Designing an Antibody Fv Against a Fusobacterium YcaO Domain-Containing Protein

The target was a YcaO domain-containing protein from Fusobacterium, possibly a single domain of it.

Target sequence: MEEQSILNYCIKNFLKNYNTQPRFKASVDSKYIEVELFFSQGDLNPISVGFCSNYNSLNEGYCTAAINAFKNLDSSLLP

Starting Fv, with each chain numbered sequentially: VH: EVQLVESGGSVVQPGRALRLSCAASGIALSTYPNYWVRQAPGKGLEWLGYINKGGDDTYYADSVKGRFTISRDNSKNTLYLQMNSLRIEDTAVYYCAKEVYDEDDPDDYDIVWGQGTTVTVSS VL: QSVLTQPRSVSGSPGQSVTISCTGTSSNKNLLQLVSWYQQHPGKAPKFMIYDVSERPSGVPDRFSGSKSGNTASLIISGLQAEDEADYYCSSKLTSKYTVFGGGTQLTVL

The predicted pose of the binder on its target:
């Protein structure tokens, strides 16, 4: 719940600062959830990657990894 | 006790092929990702590639991409490294490694390594 | 050449503390998210010592610790013992599929 609010805030700031919607690819293959962040559809390389190792649910884990991808790109995107 | 045992290392000429095996016991290889890593004599560790827990996705370092193939046989609990077009610079000790993680005990995380098998490429 | 830079060697006396550094390039912010450290004695396989920058696997003594500041991760070994003489490698996940190793640091206990 709180993670979703933070993520929504980061998405709104990203749109404001970069004038495009962020795009995500997520995967779970190890103890880590990974989220790749892209500027647009069709880009081959992500602009940032975030991980989450400790989560109580997959949704929490995906949100946390996405938030970390925004933080790694530009920490001013966070609340 | 989780154990990994590599085999198949030998002395071969450049241009030849060789297949390495990594037999696992104490855990199924399909539970979490498996890796290959090598170490040339007197040099550091070089990550070579990965196979996911499902066995349907692999990724390779640029130095071996197109020449090496990782595969897994779950019925034998064995990981393979097929090495084609071998070069002198492929001379190394080859290790398999495996992520070991218990979702019910998140503090119980490890990377288990085999003891290595030696490949020598010389004319 | 690795994108993770380690000193070639460090040394310390028994009972002292040493720090082994692992410095990434400033242009790759993903490089030091998930830092691990491995210990390797001569002729032996690497041993997993630290993960997630500062976490210890079961069985690793608490005199081994890890940290990160800016673009440098550190392995700190306190209460140095003779058996700590080994090579030490940092590593980092760049993606879930791709890991890089540092060049390694030879620790001598004098």
């Amino acid at each position: 719940m709180e993670e979703q609010s933070i993520l929504n805030y980061c998405i709104k700031n990203f749109l404001k600062n970069y004038n495009t919607q962020p795009r995500f690819k997520a995967s779970v293959d190890s103890k880590y959830i990974e989220v790749e962040l892209f500027f647009s559809q069709g880009d081959l390389n992500p602009i940032s990657v975030g991980f989450c190792s400790n989560y109580n649910s997959l949704n929490e884990g995906y949100c946390t990894a996405a938030i970390n991808a925004f933080k790694n790109l530009d920490s001013s995107l966070l609340p | 006790e989780v154990q990994l045992v590599e085999s198949g290392g030998s002395v071969v000429q450049p241009g030849r092929a060789l297949r390495l095996s990594c037999a696992a016991s104490g855990i199924a290889l399909s539970t979490y990702p498996n890796y290959w890593v090598r170490q040339a004599p007197g040099k550091g560790l070089e990550w070579l590639g990965y196979i996911n827990k499902g066995g349907d996705d692999t990724y390779y370092a640029d130095s071996v991409k197109g020449r090496f193939t990782i595969s897994r046989d779950n019925s034998k609990n064995t990981l393979y490294l097929q090495m084609n077009s071998l070069r002198i610079e492929d001379t190394a000790v080859y290790y398999c490694a495996k992520e070991v993680y218990d979702e019910d005990d998140p503090d119980d995380y490890d990377i288990v390594w085999g003891q290595g098998t030696t490949v020598t490429v010389s004319s | 050449q690795s994108v993770l830079t380690q000193p070639r060697s460090v040394s310390g006396s028994p009972g002292q503390s040493v720090t082994i550094s692992c410095t990434g390039t400033s242009s790759n912010k993903n490089l030091l998210q998930l830092v691990s450290w491995y210990q390797q004695h001569p002729g032996k396989a690497p041993k997993f010592m630290i993960y997630d920058v500062s976490e210890r696997p079961s069985g690793v003594p608490d005199r081994f610790s890890g940290s990160k500041s800016g673009n440098t991760a550190s392995l700190i070994i306190s209460g140095l013992q003779a058996e700590d003489e080994a090579d030490y490698y940092c590593s980092s996940k760049l993606t879930s599929k791709y890991t890089v190793f540092g060049g390694g640091t030879q620790l001598t206990v004098l």

All structures and binding outcomes here were predicted by computation, not measured.

Round 1 combined H:Y109Q and L:L34S, a strongly affinity-reducing change in the prediction. (H: and L: mark the binder's heavy and light chains; unprefixed residues are the target's.) In CDR-H3, H:Tyr109 had rested against Lys31, and glutamine offered a hydrogen bond instead. In CDR-L1, L:Leu34 had nestled against Tyr32 and Phe51, whereas serine only grazed Tyr32 and Ser53. The pose shifted, perhaps for want of nonpolar bulk.

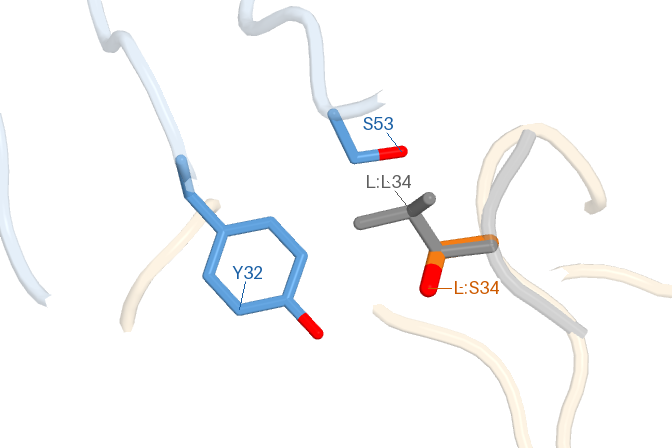
L:L34S near Tyr32 and Ser53, with the old binder laid onto the new pose, the old side chain gray, the new one orange and target residues blue. Throughout, dashed lines are the polar contacts of just the one model drawn; the text counts only contacts that most of the models share.

Round 2 made H:N52F and H:Y101R, and predicted binding was weaker. Phenylalanine in CDR-H2 pressed against Asp29, which asparagine had hardly reached, while arginine in CDR-H3 kept tyrosine's contact with Lys31. A nonpolar ring beside a carboxylate and a positive charge beside lysine were both plausible liabilities.

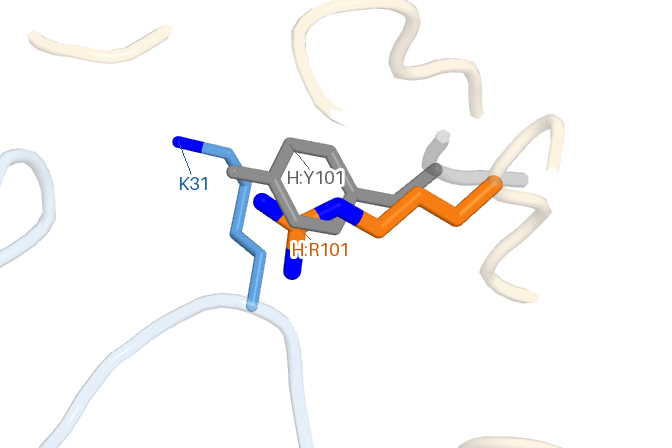
H:Y101R beside Lys31.

Round 3 entered H:P33V and L:L34R, with an unfavorable effect on modeled binding. In CDR-H1, H:Pro33 had lain against Asp29 and Ser30, but valine merely brushed Asp29. Arginine still reached Tyr32 and Phe51, yet the nearby salt bridge from L:Asp52 to Lys31 disappeared. The added charge may have disturbed that pairing.

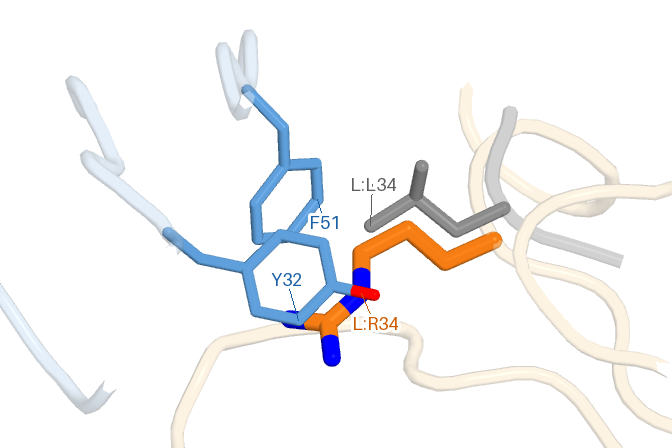
L:L34R with Tyr32 and Phe51.

In round 4, H:P33L, H:Y109I and L:L34G seemed to hurt predicted binding badly. No reliable pose emerged, so the new contacts were unknown. The swaps had altered the supports for Asp29, Ser30, Lys31, Tyr32 and Phe51 all at once, with glycine removing a side chain entirely.

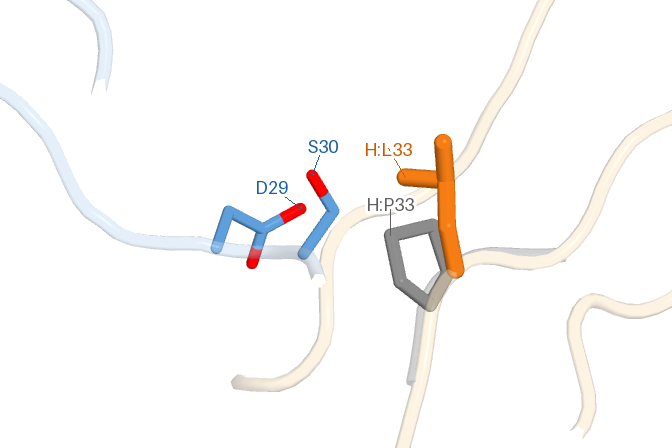
H:P33L near Asp29 and Ser30, with the variant laid onto the earlier pose.

For round 5, modeling suggested that upon H:Y109Q, L:L34E and L:S96H the binder lost much of its affinity. Again it could not be placed with confidence. Glutamate put a charge where leucine had met aromatic rings, and histidine replaced a CDR-L3 serine that had hydrogen-bonded to Glu34, but blame could not be apportioned.

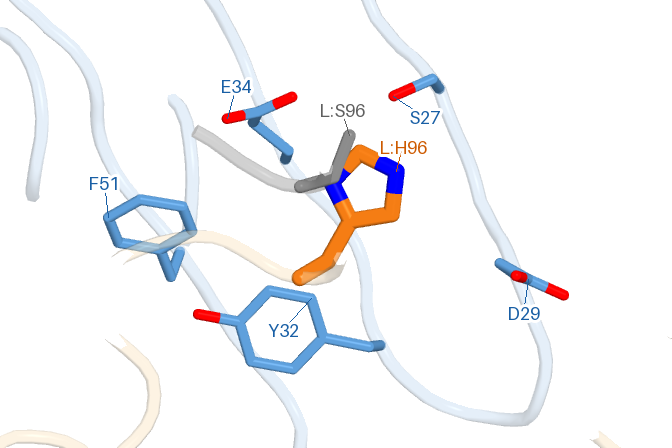
L:S96H amid Ser27, Asp29, Tyr32, Glu34 and Phe51.

Round 6 paired L:Q33R with L:S96T, a sharply affinity-reducing change in the model. L:Gln33 in CDR-L1 had hydrogen-bonded to Asn72 and the Val49 backbone while touching Phe51; arginine kept only the Phe51 contact. Threonine preserved serine's hydrogen bonds to Glu34, though less snugly. Losing glutamine's amide, which can both donate and accept hydrogen bonds, seemed the likelier cause.

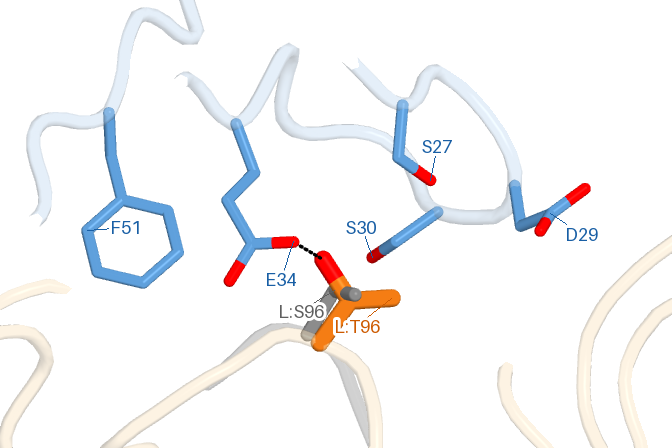
L:S96T with Ser27, Asp29, Ser30, Glu34 and Phe51.

Round 7 introduced H:E99H and L:K29P, after which predicted binding was far weaker. H:Glu99 in CDR-H3 had touched Ser30 and hydrogen-bonded to the Lys31 backbone, while L:Lys29 in CDR-L1 had skimmed Asn72 and Leu73. Proline might have distorted its loop, but no dependable pose was available to show it.

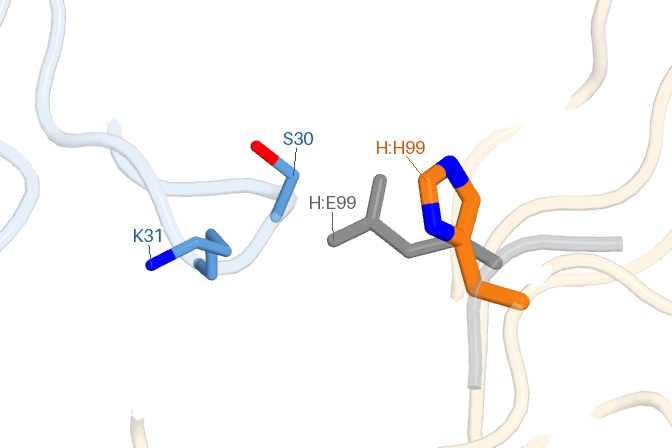
H:E99H near Ser30 and Lys31, with the variant laid onto the earlier pose.

Round 8 brought L:K29Y and L:S96K, with a favorable effect on computed binding. Tyrosine made no lasting contact. Lysine gave up serine's side-chain hydrogen bond to Glu34 but kept the backbone one, and reached out to bond with Ser27. Meanwhile L:Gln33 gained a hydrogen bond to the Phe51 backbone. A long, positive side chain plausibly suited this acidic neighborhood, though neither swap was tested alone. Both entered the baseline.

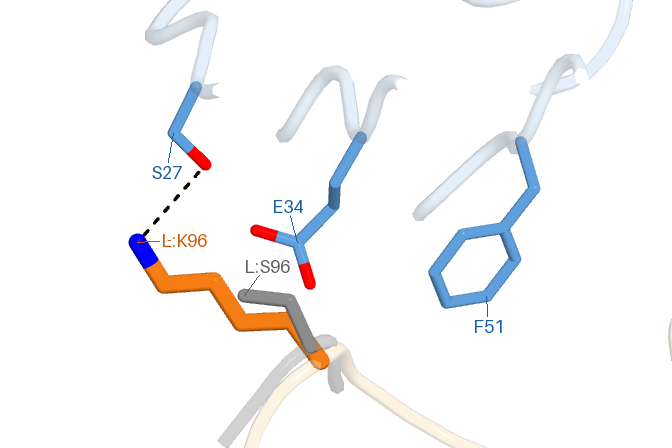
L:S96K with Ser27, Glu34 and Phe51.

In round 9, H:P33H and H:N52R appeared to hurt modeled binding severely. Histidine hydrogen-bonded to Asp29, and arginine formed a salt bridge with it and bonded to the Val28 backbone. However, H:Tyr50 lost its own bond to Asp29, and H:Glu99 its bond to the Lys31 backbone. Attractive new contacts may have come at the cost of the loop's overall fit.

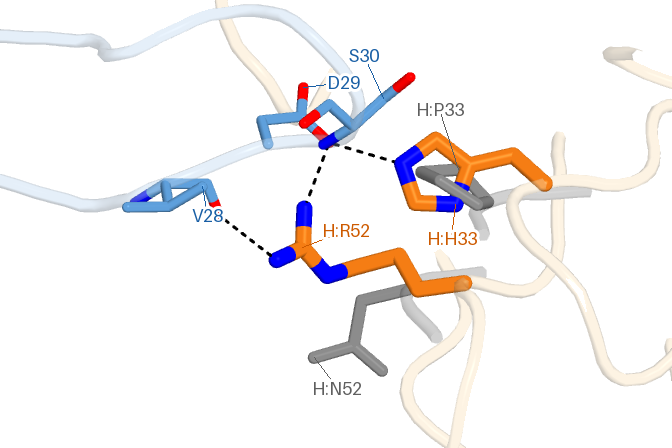
H:P33H and H:N52R with Val28, Asp29 and Ser30.

For round 10, modeling suggested that upon H:P106L and L:T95W the binder lost considerable affinity. Neither proline nor leucine at this CDR-H3 position held a target contact. In CDR-L3, threonine had only skirted Glu34, Val49 and Phe51, whereas tryptophan lay against Asn45, Pro46 and Val49. L:Lys96 found Glu36 and Leu44, while H:Tyr32 and H:Glu99 let go of Ser30. The contacts showed a rearrangement without clearly explaining its cost.

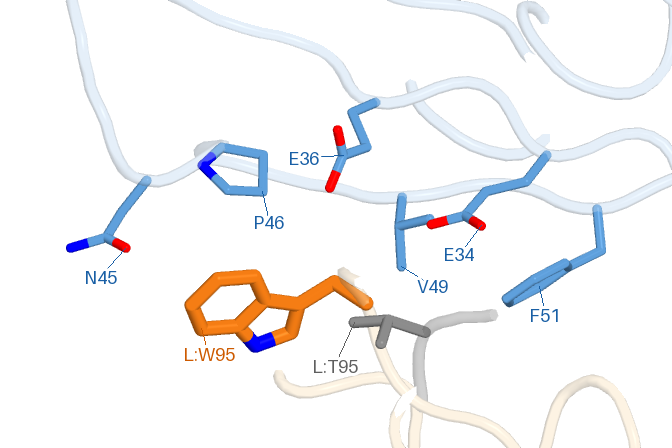
L:T95W with Glu34, Glu36, Asn45, Pro46, Val49 and Phe51.

Round 11 combined H:Y50F and L:N30Q, a roughly affinity-neutral change in the prediction. Without its hydroxyl, the CDR-H2 ring lost its hydrogen bond to Asp29. Glutamine in CDR-L1 still touched Asn72 but lacked asparagine's hydrogen bond to it. Neither bond appeared essential, and the baseline stood.

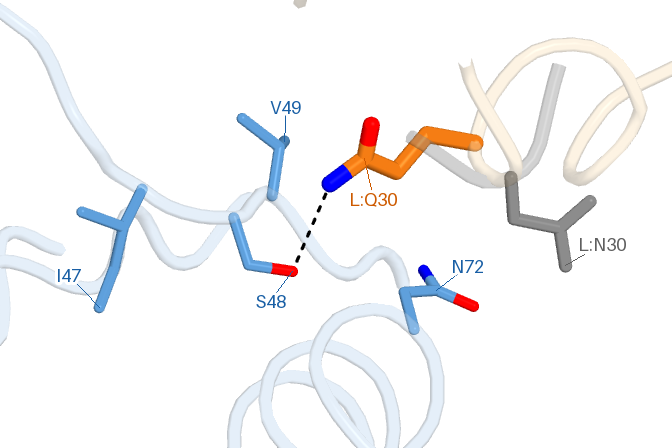
L:N30Q with Ile47, Ser48, Val49 and Asn72.

Round 12 made H:P33S and L:K96S, and computed binding was weaker. Serine in the heavy chain traded proline's close fit for hydrogen bonds to the Asp29 backbone. Serine in the light chain recovered its side-chain bond to Glu34 but could not reach Ser27, and L:Gln33 lost its bond to Phe51. This was consistent with a preference for both proline and lysine.

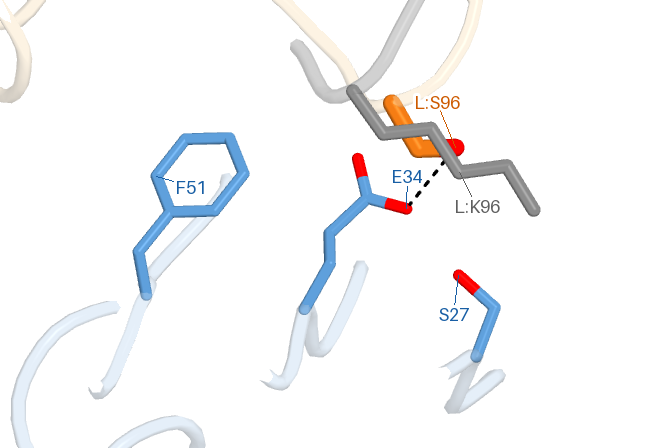
L:K96S with Ser27, Glu34 and Phe51.

Round 13 entered H:Y50A and L:Y29W, with an unfavorable predicted effect. Tryptophan spread over Ile47, Ser48 and Val49, where tyrosine had made no lasting contact, but L:Gln33 again lost its bond to Phe51. Alanine gave up the Asp29 bond, as phenylalanine had without evident harm. The missing ring or the added tryptophan bulk was therefore more suspect.

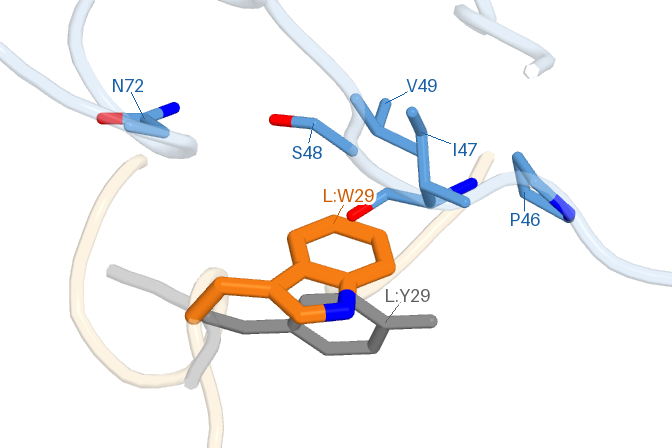
L:Y29W with Pro46, Ile47, Ser48, Val49 and Asn72.

In round 14, H:A28T, H:P106L and L:T95W seemed to hurt predicted binding greatly. The heavy-chain positions, in CDR-H1 and CDR-H3, stayed clear of the target. Tryptophan settled against Pro46 alone, and L:Lys96 exchanged its Ser27 bond for Glu36 and Leu44. Adding threonine did not rescue the pair from round 10.

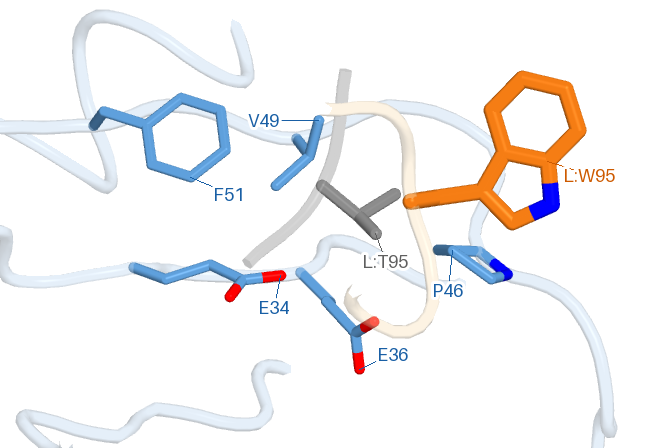
L:T95W with Glu34, Glu36, Pro46, Val49 and Phe51.

For round 15, modeling suggested that upon H:P106L, L:T95W and L:Y98H the binder gained affinity. Tryptophan now lay along Pro46, Ile47, Ser48 and Val49 and touched Glu36, and L:Lys96 bonded through its backbone to Glu36. H:Glu99 lost its hold on Ser30 and Lys31, apparently a tolerable loss. Only L:Y98H distinguished this design from round 10, so it made the difference, although neither tyrosine nor histidine at this CDR-L3 position held a target contact. The smaller ring may have let the loop seat tryptophan better. All three swaps joined the baseline.

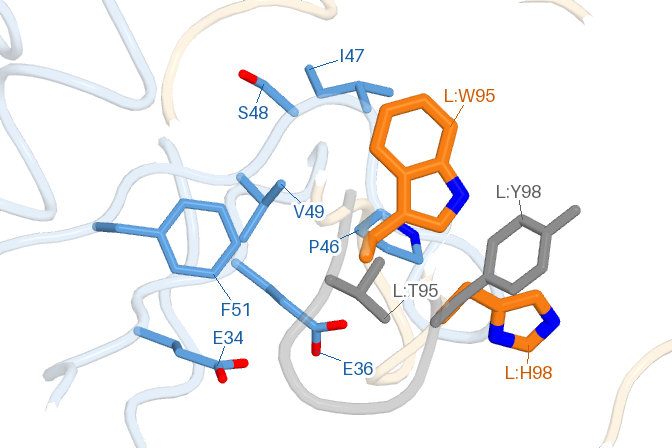
L:T95W and L:Y98H with Glu34, Glu36, Pro46, Ile47, Ser48, Val49 and Phe51.

Round 16 paired H:Y109R with L:Y29F, a strongly affinity-reducing change in the model, and left the pose unresolved. In the new baseline, L:Tyr29 had touched Ser48 and Asn72 and hydrogen-bonded to the Val49 backbone. Phenylalanine lacked its hydroxyl, and arginine put a positive charge where H:Tyr109 had met Lys31. Either could have mattered.

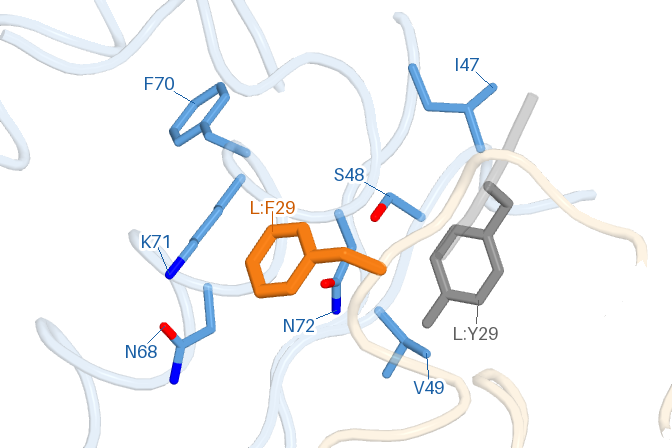
L:Y29F near Ile47, Ser48, Val49, Asn68 and Asn72, with the variant laid onto the earlier pose.

Round 17 introduced H:Y32W and L:K96S, after which predicted binding was much weaker. Tryptophan in CDR-H1 touched Ser30 just as tyrosine had. Serine made backbone bonds to Glu34 and Glu36 but lacked lysine's reach to Asn45 and Pro46, and L:Asn30 lost its bonds to Asn72. Shortening L:Lys96 again looked costly, though the larger ring may have contributed.

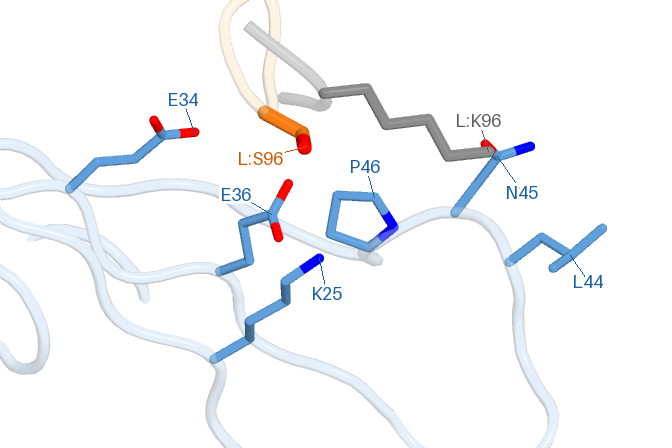
L:K96S with Lys25, Glu34, Glu36, Leu44, Asn45 and Pro46.

Round 18 brought H:Y32G and L:N30G, with a favorable effect on modeled binding. H:Tyr32's contact with Ser30 and L:Asn30's bonds to Asn72 both went, and the glycines scarcely met the target. Elsewhere, H:Leu106 came against Lys31 and L:Lys96 drew closer to Asn45. Less bulk or greater flexibility may have let neighboring loops settle. Both swaps were kept.

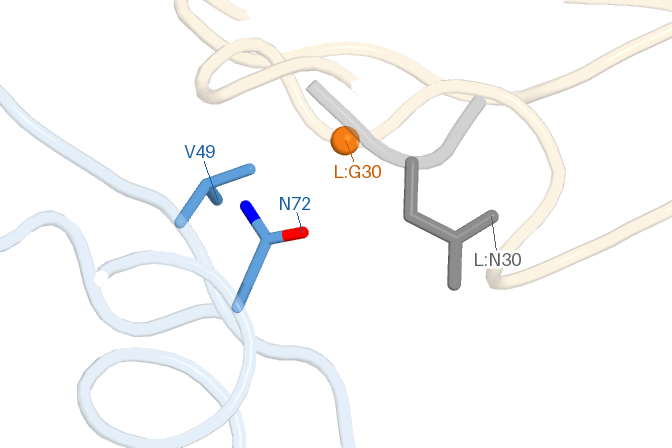
L:N30G near Val49 and Asn72, with the old binder laid onto the new pose.

That design was the best overall, with a confidently modeled interface and far better predicted binding than the start. It carried H:Y32G, H:P106L, L:K29Y, L:N30G, L:T95W, L:S96K and L:Y98H.

Final Fv: VH: EVQLVESGGSVVQPGRALRLSCAASGIALSTGPNYWVRQAPGKGLEWLGYINKGGDDTYYADSVKGRFTISRDNSKNTLYLQMNSLRIEDTAVYYCAKEVYDEDDLDDYDIVWGQGTTVTVSS VL: QSVLTQPRSVSGSPGQSVTISCTGTSSNYGLLQLVSWYQQHPGKAPKFMIYDVSERPSGVPDRFSGSKSGNTASLIISGLQAEDEADYYCSSKLWKKHTVFGGGTQLTVL

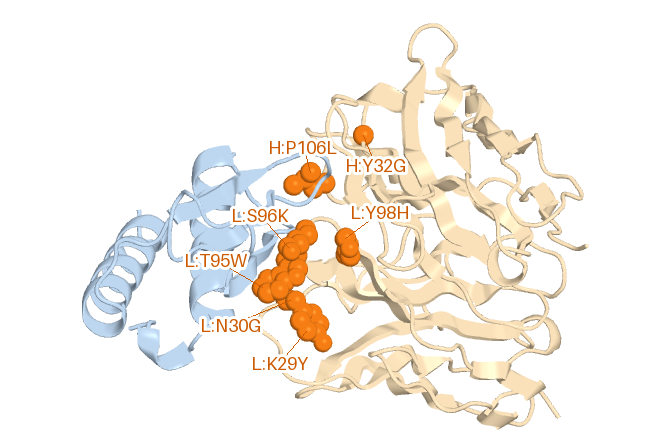
The final complex, with the target pale blue, the binder pale orange and side chains that differ from the start as orange spheres.

For this target, the predictions favored a close fit around the loop from Asp29 to Tyr32: compact H:Pro33 against Ser30, and the rings of H:Tyr101 and H:Tyr109, joined by H:Leu106, against Lys31. Acidic L:Asp52 paired with Lys31, while nonpolar L:Leu34 covered Tyr32 and Phe51. Along the neighboring strand, they favored the amide of L:Gln33 bonding to the Val49 and Phe51 backbone, and the broad ring of L:Trp95 over Pro46 to Val49, provided L:His98 accompanied it. Long, positive side chains suited the adjacent surface, with L:Lys96 reaching Asn45 and Pro46 and L:Lys97 bridging to Asp29 and Glu34. Glycine suited H:32 and L:30 together.

The predictions disfavored designs that put arginine beside Lys31, made L:34 small or charged, replaced H:Pro33, L:Gln33 or H:Tyr109, or shortened L:Lys96. Because these swaps came in combinations, they are best read as patterns. Extra hydrogen bonds or bulk alone were no guarantee of better predicted binding.